Scientist: Which surface does this antibody Fv cover on its target, a Fis family regulatory protein from Propionibacteriaceae?

Target: MSNTPRQQAAAEVRAAIARSGANHQDVADALGISRRGLTRKLGGERPFTVDEFVKVAAITSTDAGSLLNAAYGISGEQVA

Starting design: VH: QVQLQESGPGLVKPSETLSLTCSVSGASLSGRYSIWIRQPAGKGLEWIGRFHLLLPTVYNPSLRSRVTMSVDTSKNQFSLKLTSVTAADTAVYYCARTELIRGHGYTIVYWGQGTLVTVSS VL: DIQMTQSPATLSASVGDRVSITCRASQSVESWLAWYQQKPGKAPKLLIYKANNLQSGVPSRFSGSGSGSEFTLTISSLQPDDFAIYYCQQNDGTPKTFGQGTKVEIK

Here is the predicted structure of the unmutated complex.
């Protein structure tokens, strides 16, 4: 299967985390989920919520709008 | 140049509340963790907790019931309150800050000079 | 809590010596480990972050190695300015915990 929006979102979040140097426990704490729960979202098994995207943006000092655009192509081209 | 400076009373009576403020210059509080750490005389360092404007505050579980961190964004300051203090809370208190440039993650890079708080009658 | 154990507790060495300080974590912290130097009456100063990255402005005689649960800070040629207490800190779990410190004395 081609990349789903969820898998693209997971890839963009992984990239943001890597650029910032934030570790997974700090990200999990910020999202209010377990470390294992974060691993599942980062692998594309579970989606990130909009609230979780805002929190990832805060942790990684990334613009939230830019992160969402990168993850989903919010221009509306990808209706999911 | 980022600088942090602690302020507050140096002497606190037992059972009362210890209150400290950290003034941050050269950077906004946003985007980074603001941290309190303490060091009792001749002992090691103890992480108290971290604060972020947009994220949940995380406290050391050993202090969770007595500690609160807060912020005054208009003054670019963050604060610590520790309730019901005893002599065991006598320590040098440091405020600190993380840096994300160069992939530091949440490693503490900036430290205040420290302020001694003595708990004594 | 992740316990961090440093060894030795005190290290006496001569100027020019190569010295090493070991830090052991009670569980893996991957590479999320920092080393700090603290001189009397001063705040700690970051030396090494993420196990082996030298902080800007820190002399190149300092280096860090290790991953998982065992880490080493090495000073390749000890200088008089290196008299201090050294702490490791894990930055993987919550709370973030420090080692008990290693005092380096220069003879």
């Amino acid at each position: 299967m081609s990349n789903t929006p969820r898998q693209q979102a997971a890839a963009e979040v992984r990239a943001a985390i890597a650029r910032s140097g934030a570790n997974h426990q700090d990200v999990a704490d910020a999202l209010g989920i377990s470390r294992r729960g974060l691993t599942r979202k980062l692998g594309g098994e579970r989606p990130f919520t909009v609230d979780e995207f805002v929190k990832v943006a805060a942790i990684t000092s990334t613009d939230a709008g830019s992160l969402l655009n990168a993850a989903y192509g919010i221009s509306g081209e990808q209706v999911a | 140049q980022v600088q942090l400076q602690e302020s507050g009373p140096g002497l606190v009576k037992p059972s009362e509340t210890l209150s400290l403020t950290c003034s941050v210059s050269g950077a906004s509080l946003s985007g980074r963790y603001s941290i309190w750490i303490r060091q009792p005389a001749g002992k090691g360092l103890e992480w108290i907790g971290r604060f972020h404007l947009l994220l949940p505050t995380v406290y050391n579980p050993s202090l969770r019931s007595r500690v609160t961190m807060s912020v005054d964004t208009s003054k670019n300051q963050f604060s610590l309150k520790l309730t019901s203090v005893t002599a065991a809370d006598t320590a040098v208190y440091y405020c600190a800050r993380t840096e994300l440039i160069r992939g530091h993650g949440y490693t503490i890079v900036y430290w205040g000079q420290g302020t001694l708080v003595t708990v004594s009658s | 809590d992740i316990q961090m154990t440093q060894s030795p507790a005190t290290l006496s060495a001569s100027v020019g010596d190569r010295v090493s300080i070991t830090c052991r974590a009670s569980q893996s912290v991957e590479s999320w480990l920092a080393w700090y130097q603290q001189k009397p009456g001063k705040a700690p100063k970051l030396l090494i972050y993420k196990a082996n990255n030298l902080q800007s402005g820190v002399p190149s005689r300092f280096s860090g190695s290790g991953s998982g649960s065992e880490f080493t800070l090495t000073i390749s040629s000890l200088q008089p300015d290196d008299f201090a207490i050294y702490y490791c800190q894990q930055n993987d779990g919550t709370p973030k915990t420090f080692g008990q410190g290693t005092k380096v004395e220069i003879k």

Colleague: Mostly helices, with the target's acidic D26 and D29, basic R35 and nonpolar A30, A58 and I59, plus loop residues G21 to N23 and S61. Numbering is sequential along each chain, antibody included. All structures and binding outcomes here are computed, not measured.

Scientist: Heavy-chain G31 hydrogen-bonds through its backbone to target S61. Heavy-chain Y106 lies against A22, D26 and I59 and bonds to the I59 backbone. What's the likely effect of G31S/Y106D?

Colleague: A predicted loss in binding, with no reliable pose emerging. Aspartate may be unwelcome beside the target's acidic D26 and nonpolar I59, though this variant cannot separate the substitutions. The starting design remains the template, the best so far.

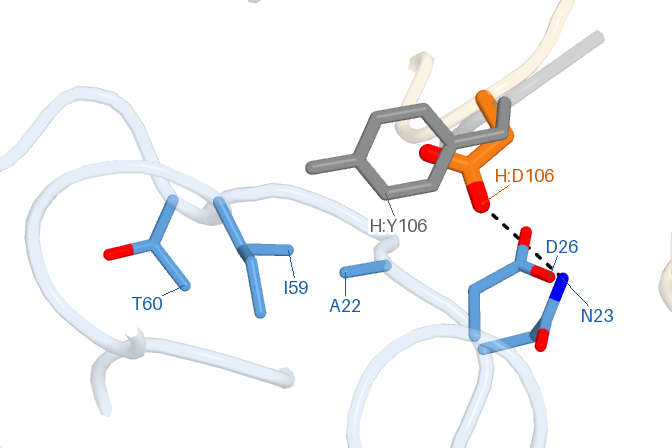
Heavy-chain Y106D near target A22, D26 and I59, with the old side chain gray, the new one orange and target residues blue. In every panel, a dashed line is a polar contact in that particular model; only those that persist from model to model count as bonds in the text.

Scientist: Heavy-chain R50 forms salt bridges with target D26 and D29. Replace it along with that same glycine: is heavy-chain G31A/R50Y predicted to bind more strongly or more weakly?

Colleague: More weakly, by prediction, and its placement is uncertain. Tyrosine cannot supply arginine's positive charge, a plausible cause, although the alanine may contribute.

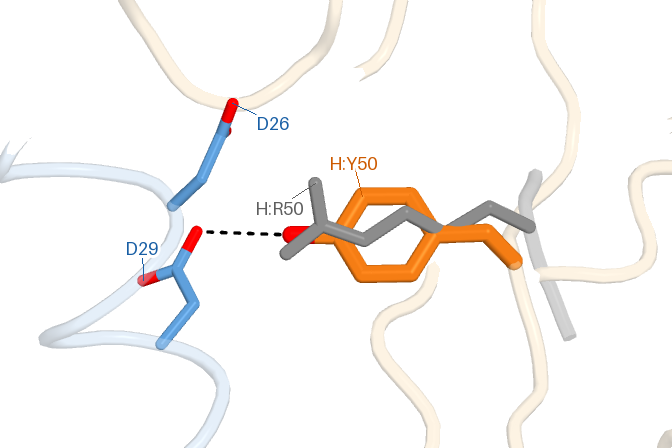
Heavy-chain R50Y with target D26 and D29.

Scientist: Heavy-chain P56 rests on target A30, and light-chain K96 pairs with D26. Should I worry about P56R/K96S?

Colleague: Yes, binding is predicted to worsen, again without a trustworthy pose. A compact ring and a complementary charge are removed together, and either loss could matter.

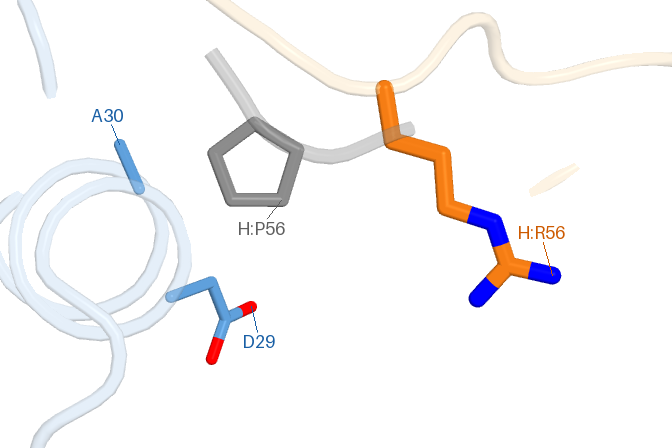
Heavy-chain P56R with target D29 and A30.

Scientist: Is heavy-chain R50L alone, replacing the partner of target D26 and D29, harmful or helpful?

Colleague: Harmful, the prediction says, and the complex cannot be placed with confidence. Both tyrosine and leucine variants fare worse, suggesting that this acidic patch needs a positive partner.

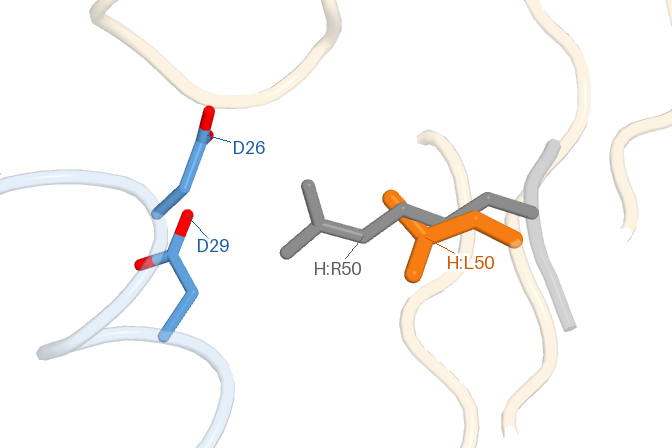
Heavy-chain R50L with target D26 and D29.

Scientist: Back to the tyrosine against target A22, D26 and I59. What should I expect from heavy-chain Y106L?

Colleague: A large predicted gain, making this the template. Leucine keeps contact with D26 and I59 but gives up A22 and the hydrogen bond. Heavy-chain Y33 now reaches I59, and heavy-chain L100 reaches S61. A smaller, uncharged, nonpolar side chain may let its neighbors settle closer.

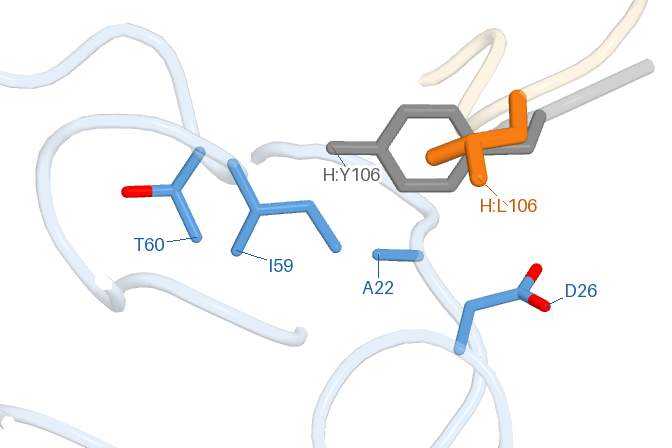
Heavy-chain Y106L with target A22, D26, I59 and T60.

Scientist: In this template, heavy-chain V58 has no lasting target contact, and light-chain D92, initially paired with R35, only grazes N23 and Q25. Is V58Q/D92Q stronger or weaker?

Colleague: Stronger in the model, so both substitutions enter the template. Heavy-chain Q58 hydrogen-bonds to D29, while light-chain Q92 brushes N23, Q25 and R35. The new bond and less negative charge facing an acidic helix could each help, but neither substitution is isolated.

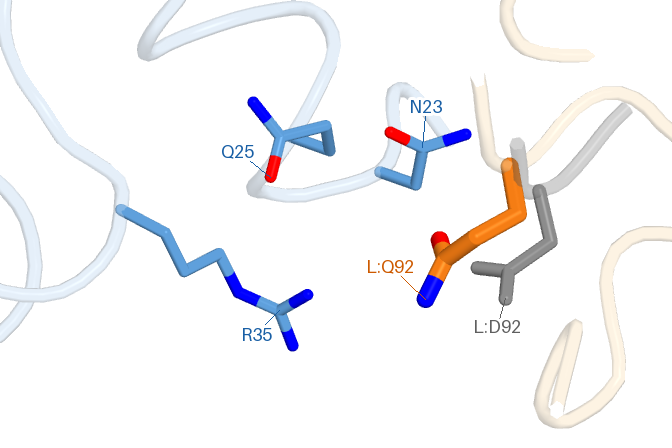
Light-chain D92Q with target N23, Q25 and R35.

Scientist: Heavy-chain G31 now only skims target A58 and S61. Might G31S alone wreck binding?

Colleague: No, it seems to leave predicted binding alone, and the template stays. Serine just grazes S61. That points toward Y106D as the trouble in the earlier pair, although the template differed then.

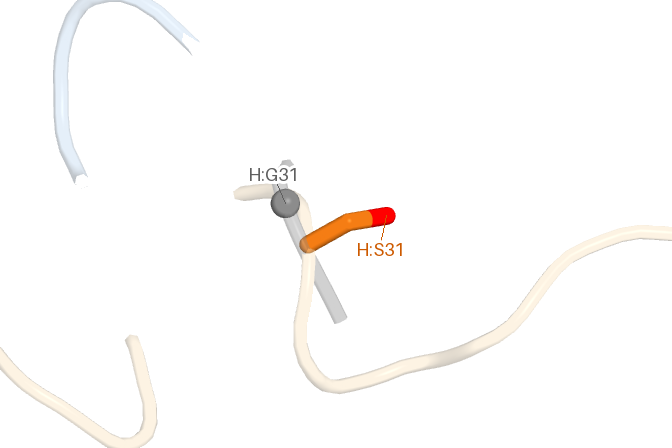
Heavy-chain G31S, with no target residue close enough to draw.

Scientist: Heavy-chain P56 sits on target A30, and heavy-chain G105 shares a backbone hydrogen bond with S20. Does P56L/G105S harm or help?

Colleague: It does great harm to predicted binding. L56 only skims D29, A30 and G32. S105 bonds to the I59 backbone instead of S20, and heavy-chain L106 picks up A22. Proline and glycine both shape loops, so either replacement might disturb the fit.

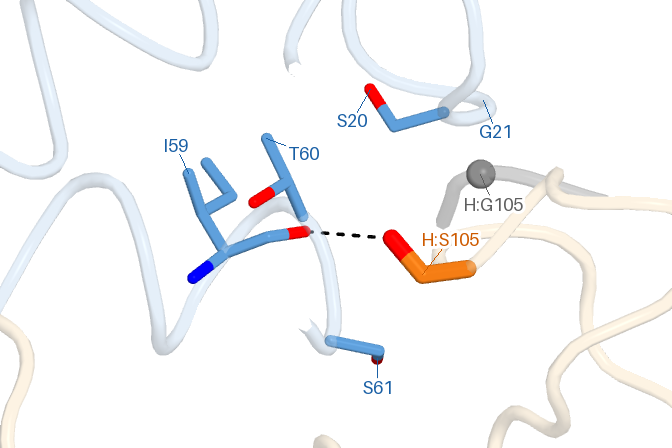
Heavy-chain G105S with target S20, I59 and nearby residues, the old binder laid onto the new pose.

Scientist: Heavy-chain G103 lightly touches target R19, S20 and G21. What's the likely effect of G103L?

Colleague: Binding is predicted to weaken. Leucine brushes those residues and A18, and light-chain W32 gains contact with A22. These contacts don't explain the loss. Perhaps the loop needs glycine's backbone freedom.

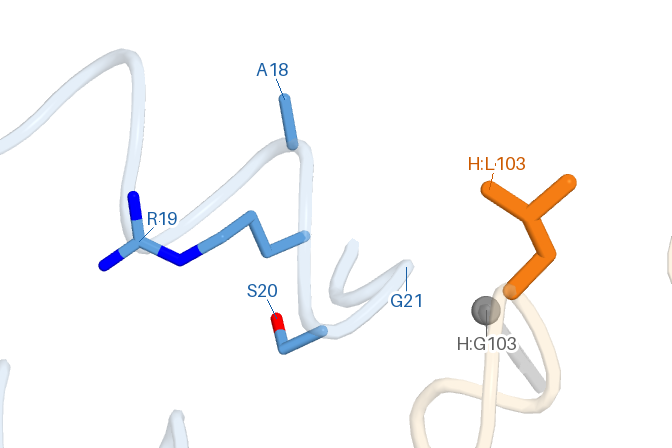
Heavy-chain G103L with target A18, R19, S20 and G21.

Scientist: Heavy-chain L100 lies against target S61, and light-chain E30 forms a salt bridge with R35. Which word fits L100Y/E30D, stronger or weaker?

Colleague: Weaker, by a wide predicted margin. Y100 touches S20 and S61, while D30 loses R35. Heavy-chain G103 gains a backbone bond to S20 and light-chain W32 gains A22, but heavy-chain R32 loses its bond to S61 and L106 leaves D26 and I59. The bulky ring may displace its neighbors, though this pair cannot establish that.

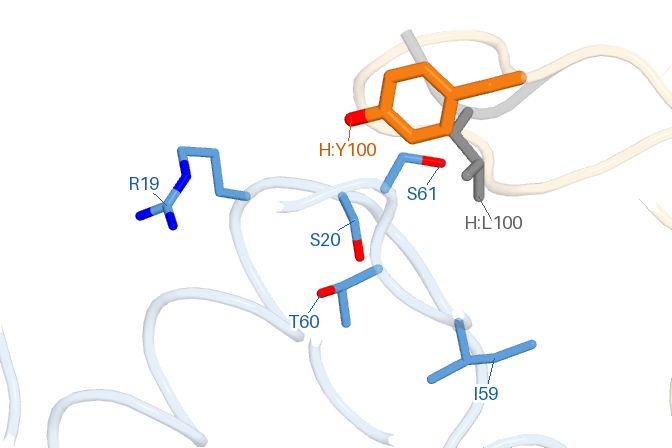
Heavy-chain L100Y with target S20, S61 and nearby residues.

Scientist: Neither heavy-chain R102 nor light-chain G93 keeps any hold on the target. Is R102Q/G93S cause for worry?

Colleague: No, it is predicted to enhance binding, and it becomes the template. Q102 still makes no lasting contact, S93 grazes Q25, and light-chain Q92 gains a backbone hydrogen bond to N23. The benefit may be indirect, through loop shape or charge, and cannot be assigned to either substitution.

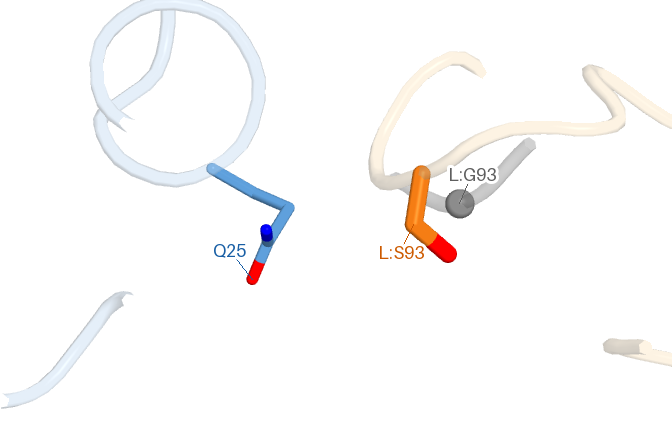
Light-chain G93S with target Q25.

Scientist: Light-chain W32 lies against target G21 and N23. Is W32K harmful or helpful?

Colleague: Very harmful, according to the prediction, and no dependable pose remains. Tryptophan's broad, flat ring probably covers the exposed backbone of this target loop in a way that flexible, charged lysine cannot.

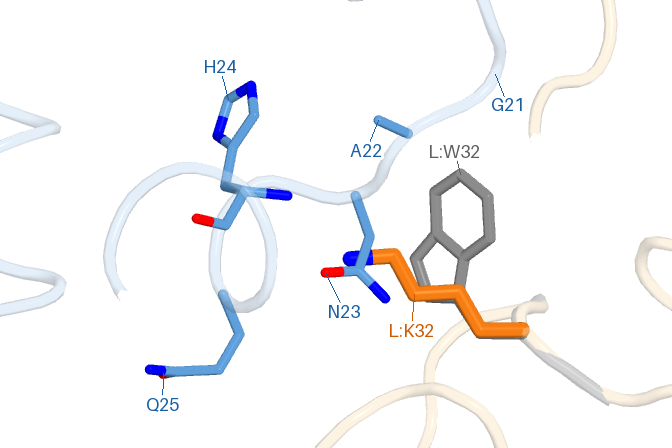
Light-chain W32K near target G21 to Q25, the variant laid onto the earlier design's pose.

Scientist: Heavy-chain H104 makes only glancing contact with target S20. What would H104K do?

Colleague: No real change in binding is expected, so the template stands. Lysine grazes S20 too, suggesting that neither side chain contributes much.

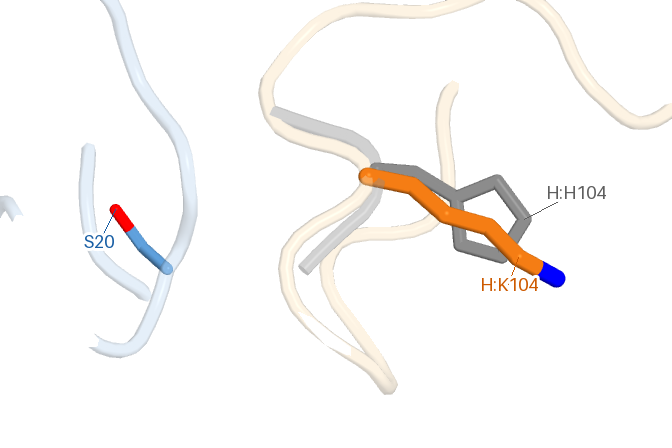
Heavy-chain H104K with target S20.

Scientist: Heavy-chain S30 has no persistent target contact. Is S30N stronger or weaker?

Colleague: Neither; the predictions are about equal, and serine stays. Asparagine also finds no partner, as seems reasonable for a modest polar swap outside the interface.

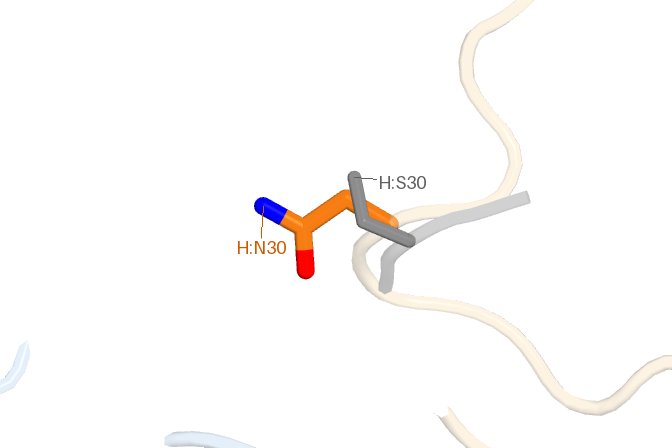
Heavy-chain S30N, with no target residue near enough to show.

Scientist: Heavy-chain Y33 contacts target I59, and heavy-chain L55 nestles among A30, K55, A58 and I59. Should Y33R/L55F worry me?

Colleague: Yes, binding is expected to weaken. F55 keeps leucine's partners, while R33 trades I59 for a hydrogen bond to the D26 backbone. In the heavy chain, G103 gains backbone bonds to R19 and S20, and H104 to S20, but L54 loses A58, L100 loses S61 and L106 loses D26. The new bonds apparently don't repay the lost packing, whichever substitution is responsible.

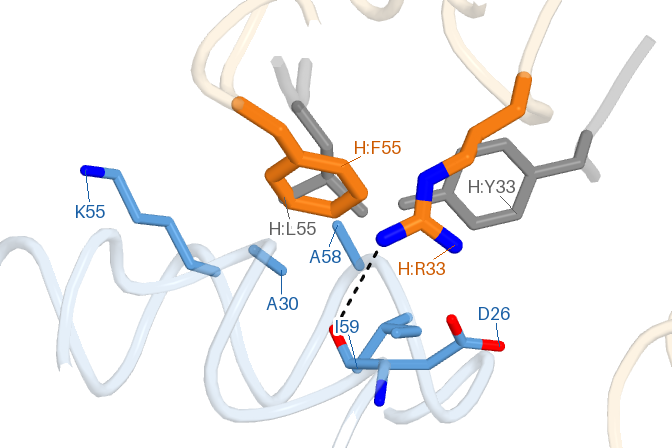
Heavy-chain Y33R/L55F with target D26, A30, K55, A58 and I59.

Scientist: Light-chain K50 skims target G21, and light-chain S93 skims Q25. Does K50R/S93E hurt or help?

Colleague: Neither, going by the prediction, so the template is unchanged. Both replacements keep those light touches. Light-chain Q92 loses its backbone bond to N23, so that bond may be dispensable.

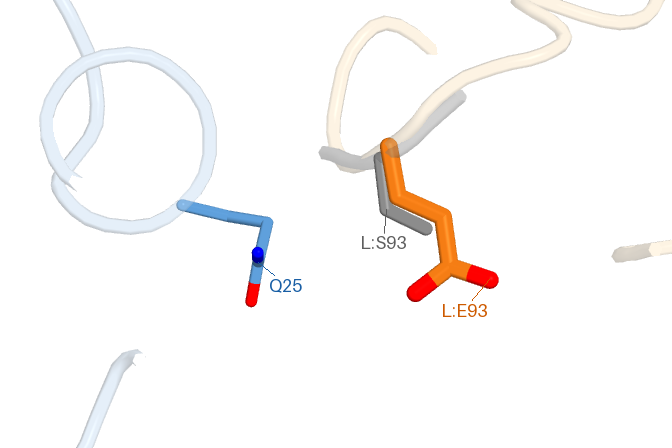
Light-chain S93E with target Q25.

Scientist: What's the likely effect of light-chain E30D alone, shortening the side chain paired with target R35?

Colleague: No real change in predicted binding, and glutamate stays. Aspartate loses the salt bridge, which therefore seems to add little. This implicates heavy-chain L100Y in the earlier large predicted loss, though the template has since changed.

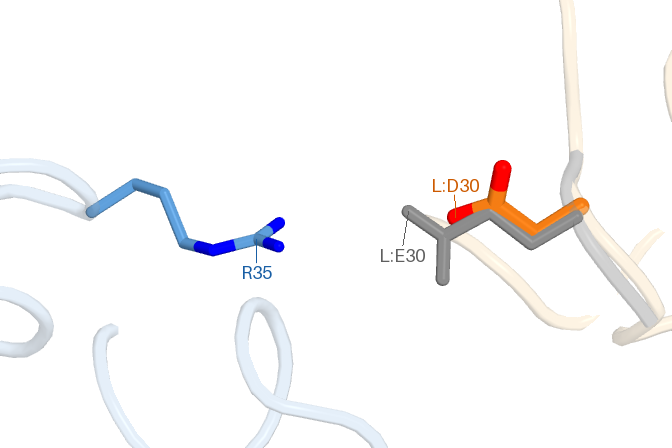
Light-chain E30D with target R35.

Scientist: Return to the glycine brushing target R19, S20 and G21. Is heavy-chain G103R stronger or weaker?

Colleague: Far weaker, as modelled. Arginine finds no stable contact. Heavy-chain I101 moves onto A22, I59 and T60, while heavy-chain R32 and L100 lose S61 and Y33 loses I59. With leucine also unfavorable, this loop probably needs glycine's small size or flexibility. Repulsion from target R19 might add to the cost.

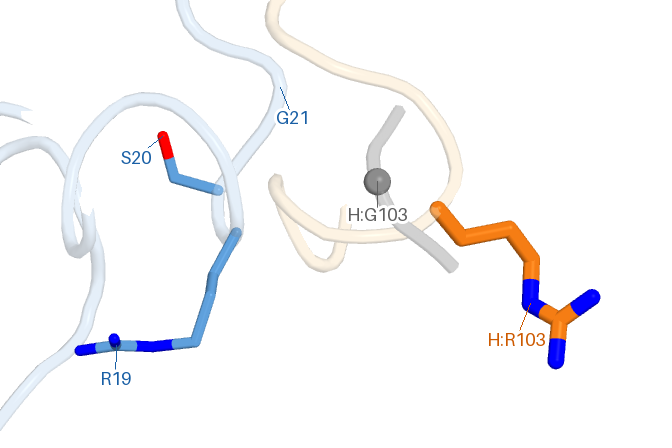
Heavy-chain G103R with target R19, S20 and G21.

Scientist: Which design comes out best overall?

Colleague: The template carrying heavy-chain V58Q/R102Q/Y106L and light-chain D92Q/G93S. It is predicted to bind far better than the start, with a confidently modelled interface.

Final design: VH: QVQLQESGPGLVKPSETLSLTCSVSGASLSGRYSIWIRQPAGKGLEWIGRFHLLLPTQYNPSLRSRVTMSVDTSKNQFSLKLTSVTAADTAVYYCARTELIQGHGLTIVYWGQGTLVTVSS VL: DIQMTQSPATLSASVGDRVSITCRASQSVESWLAWYQQKPGKAPKLLIYKANNLQSGVPSRFSGSGSGSEFTLTISSLQPDDFAIYYCQQNQSTPKTFGQGTKVEIK

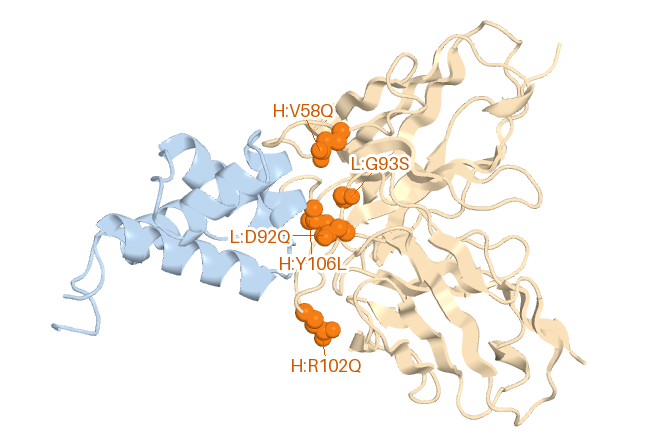
The whole final complex, target pale blue and binder pale orange, with side chains that differ from the start as orange spheres.

Scientist: So what does this target want from a binder?

Colleague: The predictions favor positive charge facing target D26 and D29, from heavy-chain R50 and probably light-chain K96, with heavy-chain Q58 as a possible polar supplement. Around target A30 and A58 to S61, they favor close packing. Leucine at heavy-chain 106 gives the clearest gain, alongside heavy-chain Y33, H52, L54, L55, P56 and L100, though those are never varied singly. The target's G21 to N23 loop appears to want the aromatic face of light-chain W32, and heavy-chain 103 does best as glycine.

Heavy-chain 30, 31 and 104 and light-chain 30, 50 and 93 seem to tolerate some change. The predictions argue against removing the charge of heavy-chain R50, putting lysine at light-chain 32 or adding bulk at heavy-chain 103. Less certainly, they discourage an acid at heavy-chain 106, a large ring at 100, and replacing the loop-shaping P56 or G105.